# Substitutions in a minibinder against a Flavobacteriales response regulator

The target is a two-component system response regulator from Flavobacteriales, possibly a single domain of it: MLLTIYILYVDDEESNLIALKATFRRDYEVFTATSGQEALDLLKNQVVNVIISDQRMPGMNGVEFFQKAKEILPGPIRILLTGYADINAVIDAINKGEVYRYVQKPWDEDDLRFILNSDFELFDLRSRNGELTDKLKKVNKQLEFLLRQNLIS

The starting design is a 90-residue minibinder: SDEEKLRELKEEAKKKFAENTQAMKEDFEAEVKFYEAERELEENPSPELEKEVERLRKELEEKDAEHKKAAVEFVYAQVKLTKFKEEIAQ

Folding the sequences together gives this model.
Amino acid sequence: MLLTIYILYVDDEESNLIALKATFRRDYEVFTATSGQEALDLLKNQVVNVIISDQRMPGMNGVEFFQKAKEILPGPIRILLTGYADINAVIDAINKGEVYRYVQKPWDEDDLRFILNSDFELFDLRSRNGELTDKLKKVNKQLEFLLRQNLIS
Amino acid sequence: SDEEKLRELKEEAKKKFAENTQAMKEDFEAEVKFYEAERELEENPSPELEKEVERLRKELEEKDAEHKKAAVEFVYAQVKLTKFKEEIAQ
């Protein structure tokens, strides 16, 4: 078994999940989830390189999902896959650092394959050095703050 | 012609995508350099390293902004292309 790029695709429409998985399963390991919460549960026990989410989902939309996913597993490249009716939400999420890249629905196989391979290289660069170090420093600062505040406990 | 405009919009979207990808790469490269320098400063404090960390932090902020701008420009280019495709498909 060859090592492959690990992808999580989140979309409340099962037909979209089936289509993307069928298209890419030969060269990629594709995990799917039908809701943001199902995806968050998966991320607790599965490392992936790239996360693709639809924006319009019941309960938890794609941006809300990404905000929470970032806290659980900050390393993966986060891609919002949606139509242009949601463009203002896409731009806002990009400017807040919650989404790294936009992909227009409907996706083209060759375009998306190029994106996935490119973003895996960026994930690898980021995960080895920057993101792990940043997370450790954030945790250490939070612990130091809590220790200083422990006068009340 | 519609064919000419379609080709122009496709080429603009490809250009903006390439710029977005390059800006993402530069942003992550700056991020790695900054956090490596922060780790060195934490292990071996010095005024020289404090200056270097601050320089790299500013560079990272600049690359973050460049990436976000490039990503937004790609969004607009893709939307223009998609709207035109829908318009001529009528």

The site spans helical, strand and loop residues of the target. Binder helix 1 lies along target R101, F114, I115, L122 and R126, reaching N129 and T133. Helix 2 covers Y84, I87, I91, I94, N95, Y100, Y102 and Q104. Each design is compared with the parent sequence, the best found up to that point. All structures and effects come from computation, not from experiment.

## N44→S

Binder N44 sits in a loop and makes no stable contact with the target. When it becomes serine, predicted affinity holds. S44 is equally detached, and the parent sequence stays.

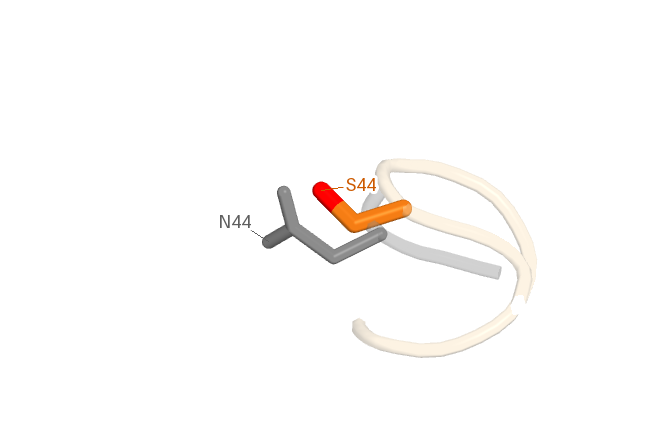
N44→S, with the old binder overlaid on the new pose, the old side chain gray and the new orange; target residues, blue in close-ups, are too distant to appear. Throughout, dashed lines are the polar contacts of just the one model drawn; the discussion ignores those that don't recur across predictions.

## E36→R

Binder E36, in helix 1, only grazes target N129. The E36→R variant is predicted to bind more weakly than the parent sequence. Arginine also grazes N129, and binder V72 gains contact with target I94; neither observation explains the decline.

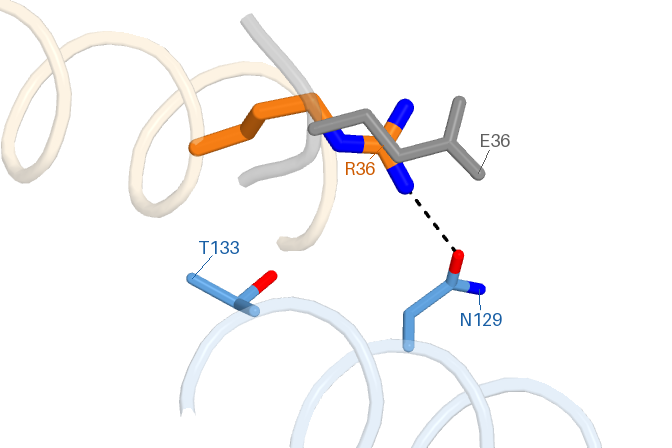
E36→R beside target N129 and T133.

## M24→E

Binder M24, in helix 1, rests against target Y100, R101 and L122. Carrying M24→E, the design is expected to be a far weaker binder. Glutamate hydrogen-bonds to Y100 and forms a salt bridge with R101, but lies near the like charge of target D119, while binder F28 loses I77 and Y100. The new polar bonds apparently cannot repay the cost of placing a charge among hydrophobic side chains.

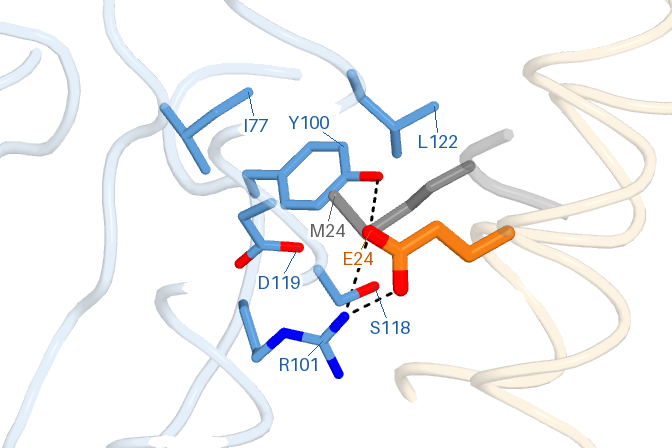
M24→E among target I77, Y100, R101, D119 and L122.

## T21→A + E42→Q

In binder helix 1, T21 hydrogen-bonds to target R101, while E42 has no lasting contact. With both substitutions, the binder is predicted to grip far worse. It cannot be placed reliably on the target, so its contacts are unknown. Loss of the threonine hydroxyl is a plausible cause, though the substitutions are not separated.

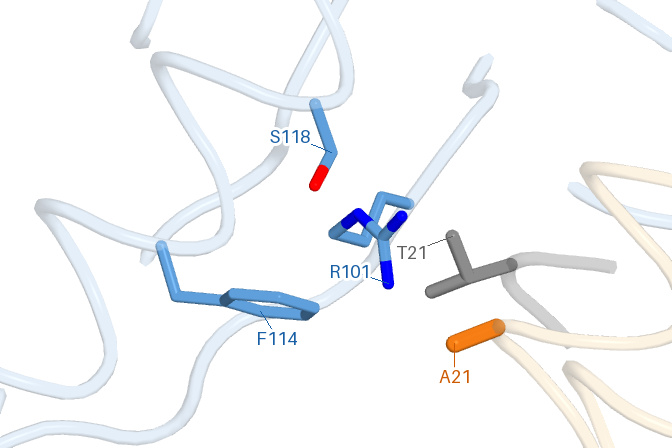
T21→A with target R101, F114 and S118.

## T82→A

Binder T82, in helix 2, lies against target Y84 and Q104. In the T82→A variant, computed recognition of the target improves. Alanine keeps both contacts, and binder Q78 exchanges its packing on Q104 for hydrogen bonds to the backbone of target Y102 and Q104. The smaller side chain may let the helix settle against this strand. The design becomes the parent sequence.

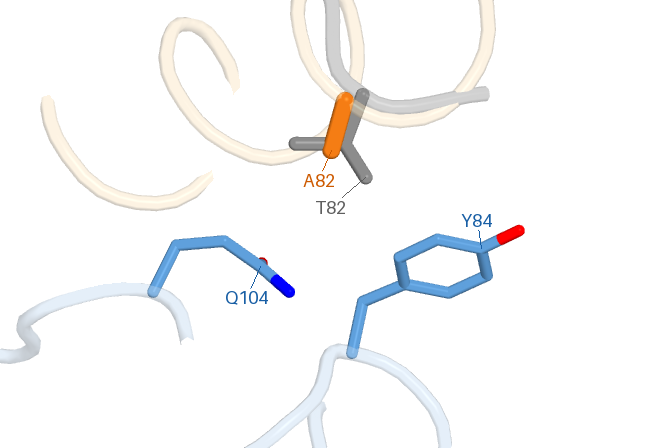
T82→A against target Y84 and Q104.

## V32→G + E62→K

Binder V32, in helix 1, leans on target N129; E62, in helix 2, has no persistent partner. When both are replaced, predicted affinity rises. G32 scarcely reaches N129, and K62 remains unengaged. Removing bulk may ease the approach of helix 1, but the altered charge could also contribute. Both substitutions join T82→A in the parent sequence.

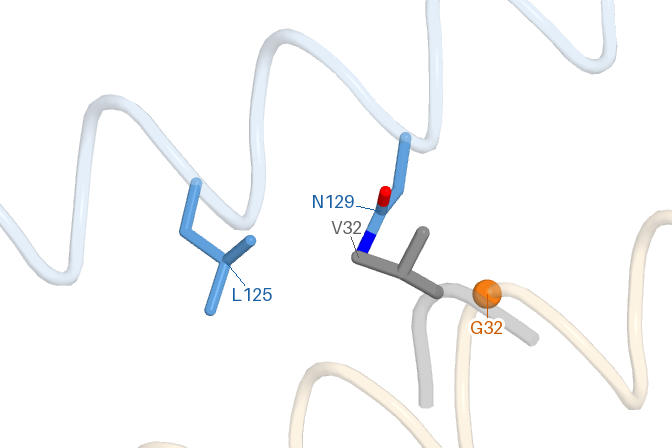
V32→G near target L125 and N129.

## P47→K + E86→D

In binder helix 2, P47 makes no stable contact, whereas E86 hydrogen-bonds to target Y84 and packs against it. The variant is expected to bind on par with the parent sequence. K47 finds no partner, and the shorter D86 keeps the hydrogen bond without the packing, which thus seems dispensable. A contact between binder E29 and target L125 also lapses. Neither substitution is retained.

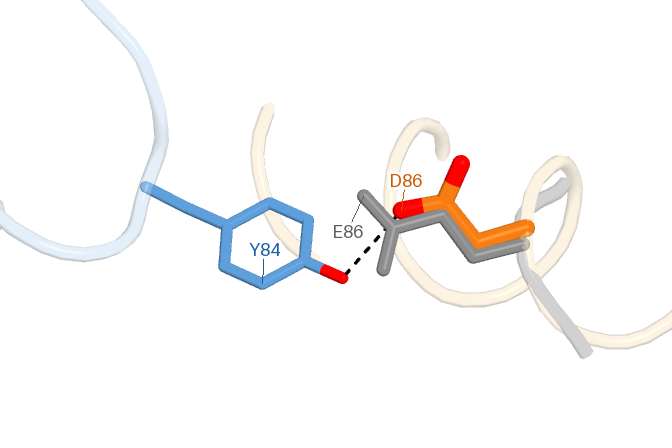
E86→D beside target Y84.

## E40→A

Binder E40, in helix 1, does not consistently touch the target. Carrying E40→A, the design is predicted to bind no differently. Alanine is likewise outside the interface and is not adopted.

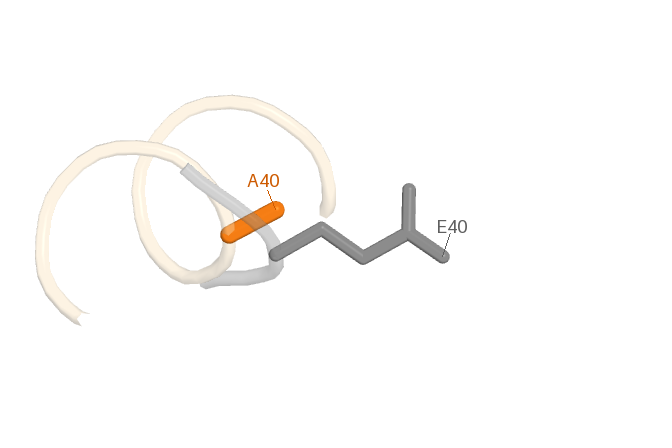
E40→A, with no target residue near enough to draw.

## F74→Y

Binder F74, in helix 2, brushes target Y102. With F74→Y, the modelled grip is about the same. Tyrosine lightly touches Y102 and I115, and binder T21 gains contact with target L122. The added hydroxyl finds no hydrogen-bond partner on the target, which may explain its neutrality. F74 stays.

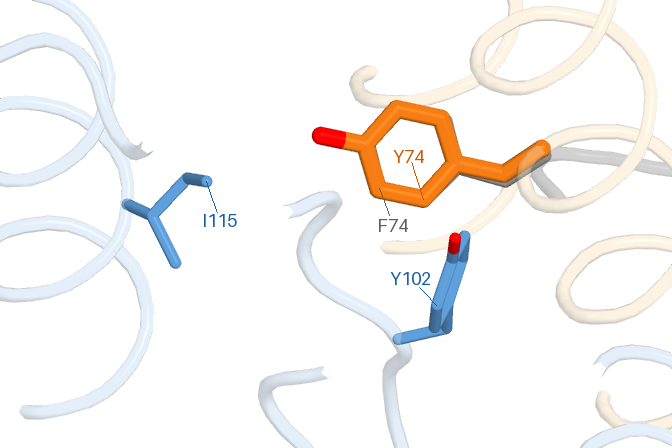
F74→Y near target Y102 and I115.

## E36→T + Q78→W

Binder E36 now has no stable contact, while Q78 packs on target Y102 and hydrogen-bonds to the backbone of Y102 and Q104. In this variant, predicted recognition is poorer than in the parent sequence. T36 hydrogen-bonds to target T133, and W78 spreads across Y102, V103, Q104 and I115 but forfeits the backbone bonds. An amide may suit this strand better than a large ring, although T36 could share responsibility.

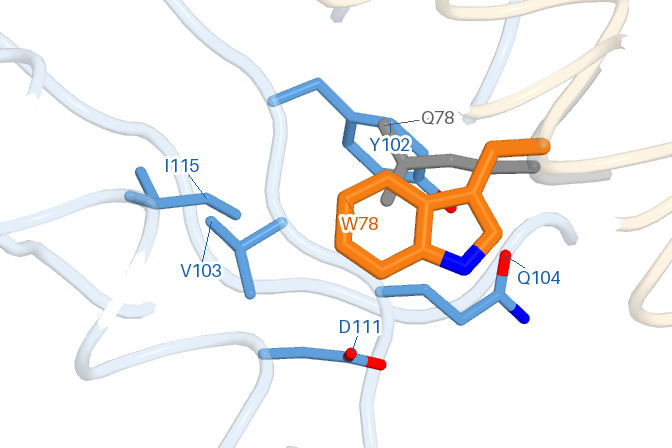
Q78→W among target Y102, V103, Q104, D111 and I115.

## E36→R + A71→L

Binder E36 is unengaged, and A71, in helix 2, sits against target I94. When arginine and leucine are introduced together, predicted affinity falls sharply. R36 skims target N129, while L71 reaches I94, Y100 and R101. Nearby packing increases, yet binder Q78 loses its backbone hydrogen bonds, suggesting that leucine displaces the helix.

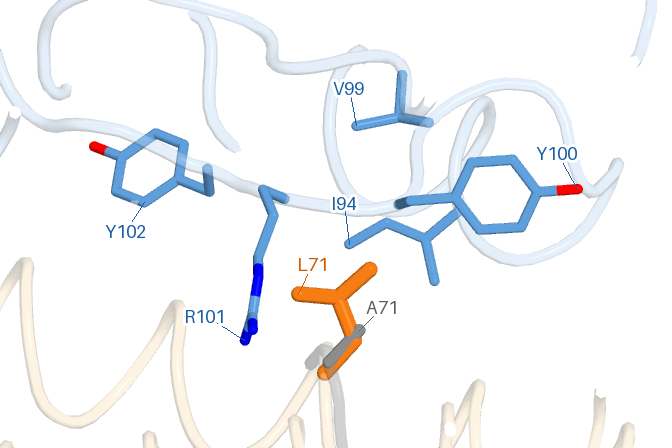
A71→L among target I94, Y100, R101 and Y102.

## G32→Q

Binder G32 makes only marginal contact with target N129. The G32→Q variant is expected to bind more weakly. Glutamine packs against N129, as valine did, and binder E29 loses target L125. Both larger residues occur in less favored designs, consistent with limited room here.

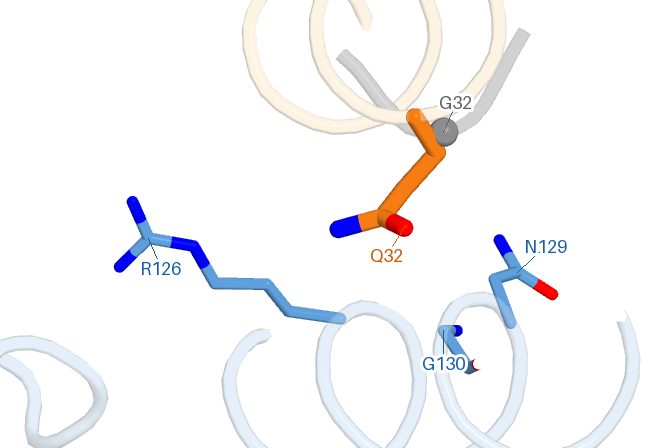
G32→Q near target R126, N129 and G130.

## Y76→R + A82→L

In binder helix 2, Y76 covers target I91, and A82 meets Y84 and Q104. Carrying both substitutions, the design is modelled as a weaker binder. R76 hardly touches I91. L82 keeps alanine's partners, but binder Q78 loses its bond to the Q104 backbone and M24 loses R101. Crowding at 82 would agree with the threonine result, though lost aromatic packing at 76 may matter as much.

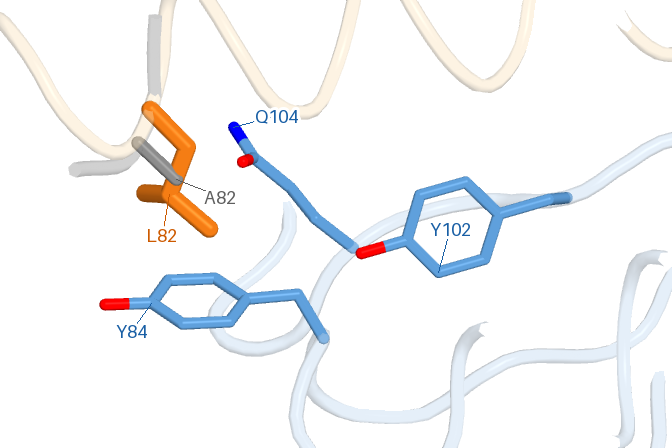
A82→L against target Y84, Y102 and Q104.

## F28→T + R39→Q

In binder helix 1, F28 nestles among target I77, Y100, L122 and R126, while R39 packs on and hydrogen-bonds to T133. With both replaced, the binder is expected to grip worse. T28 touches L125 and R126 and bonds to N129 through its backbone; Q39 shifts to L136. Binder E31 trades its R126 salt bridge for a hydrogen bond to N129. Threonine seems too small to fill the space the ring occupied, but its effect is not isolated.

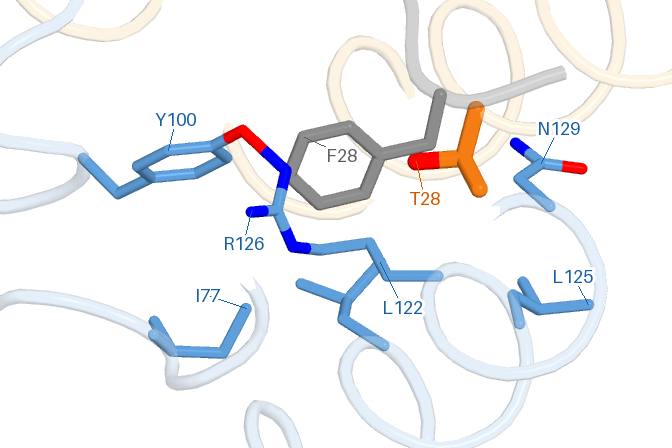
F28→T among target I77, Y100, L122, L125, R126 and N129.

## R39→D

Binder R39 contacts target T133 through packing and a hydrogen bond. In the R39→D variant, computed recognition matches that of the parent sequence, which is kept. Aspartate loses both interactions and lies near the like charge of target D134. This tolerance points toward F28→T as the likelier cause of the preceding decline.

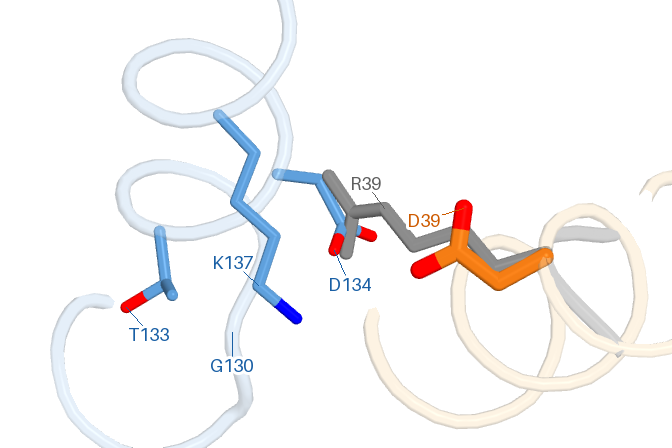
R39→D near target T133, D134 and K137.

## E36→R

Binder E36 lacks a stable partner in the present parent sequence. When arginine alone is put there, predicted affinity holds, and the parent sequence stays. R36 merely brushes target N129 and T133. Its cost in the starting design therefore seems to depend on background, and the sharp fall with E36→R + A71→L can largely be attributed to leucine.

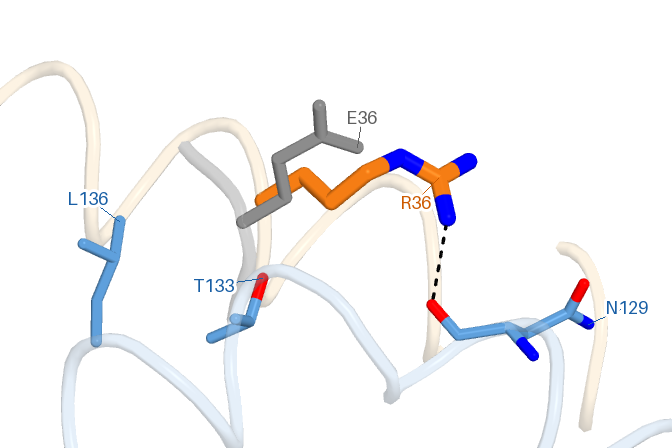
E36→R near target N129, T133 and L136.

## A71→G + V72→F

In binder helix 2, A71 rests on target I94 and V72 on I91. The variant is predicted to bind more weakly than the parent sequence. G71 nearly loses I94, while F72 extends over I91, I94 and N95. Binder K68 also loses I94, and M24 loses R101. Glycine may loosen the helix, or phenylalanine may crowd it; this design cannot distinguish the two.

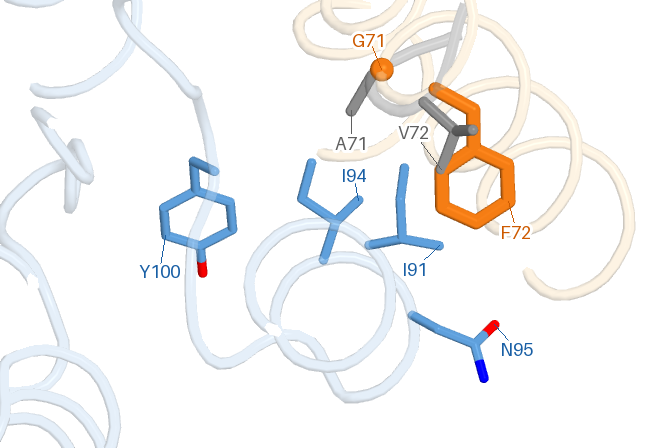
A71→G + V72→F against target I91, I94, N95 and Y100.

## The resulting sequence

The best design carries V32→G + E62→K + T82→A: SDEEKLRELKEEAKKKFAENTQAMKEDFEAEGKFYEAERELEENPSPELEKEVERLRKELEKKDAEHKKAAVEFVYAQVKLAKFKEEIAQ

It is predicted to bind far better than the starting design, with a confidently modelled interface.

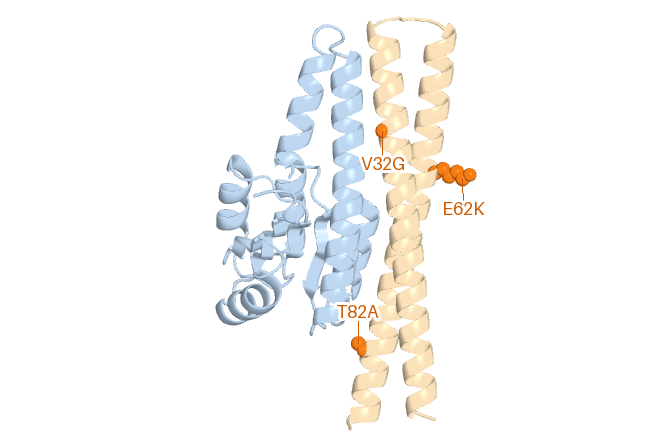
The final complex, with the target pale blue, the binder pale orange and side chains that differ from the start as orange spheres.

## What the predictions favor

On binder helix 1, the predictions favor hydrophobic M24 and aromatic F28 against target I77, Y100 and L122. Polar neighbors accompany them: N20 and T21 hydrogen-bond to target R101, and E31 pairs with R126. F17 covers target F114 and I115, though it is never varied. Glutamate at 24 is strongly disfavored, and designs lacking T21 or F28 also fare worse, albeit with a second substitution.

On helix 2, binder V72, V75, Y76 and V79 form a nonpolar face against target Y84, I87, I91 and Y102. The amide of Q78 bonds to the target's strand backbone, and either glutamate or aspartate at 86 reaches Y84.

Where the helices approach the target closely, small residues are favored: alanine at 71 and 82, and probably glycine at 32. Added bulk is best avoided at these positions, even when it creates contacts, and especially when it disrupts the hydrogen bonds of Q78. Binder positions 39, 40, 44, 47 and 74 tolerate the substitutions tried, with no predicted gain.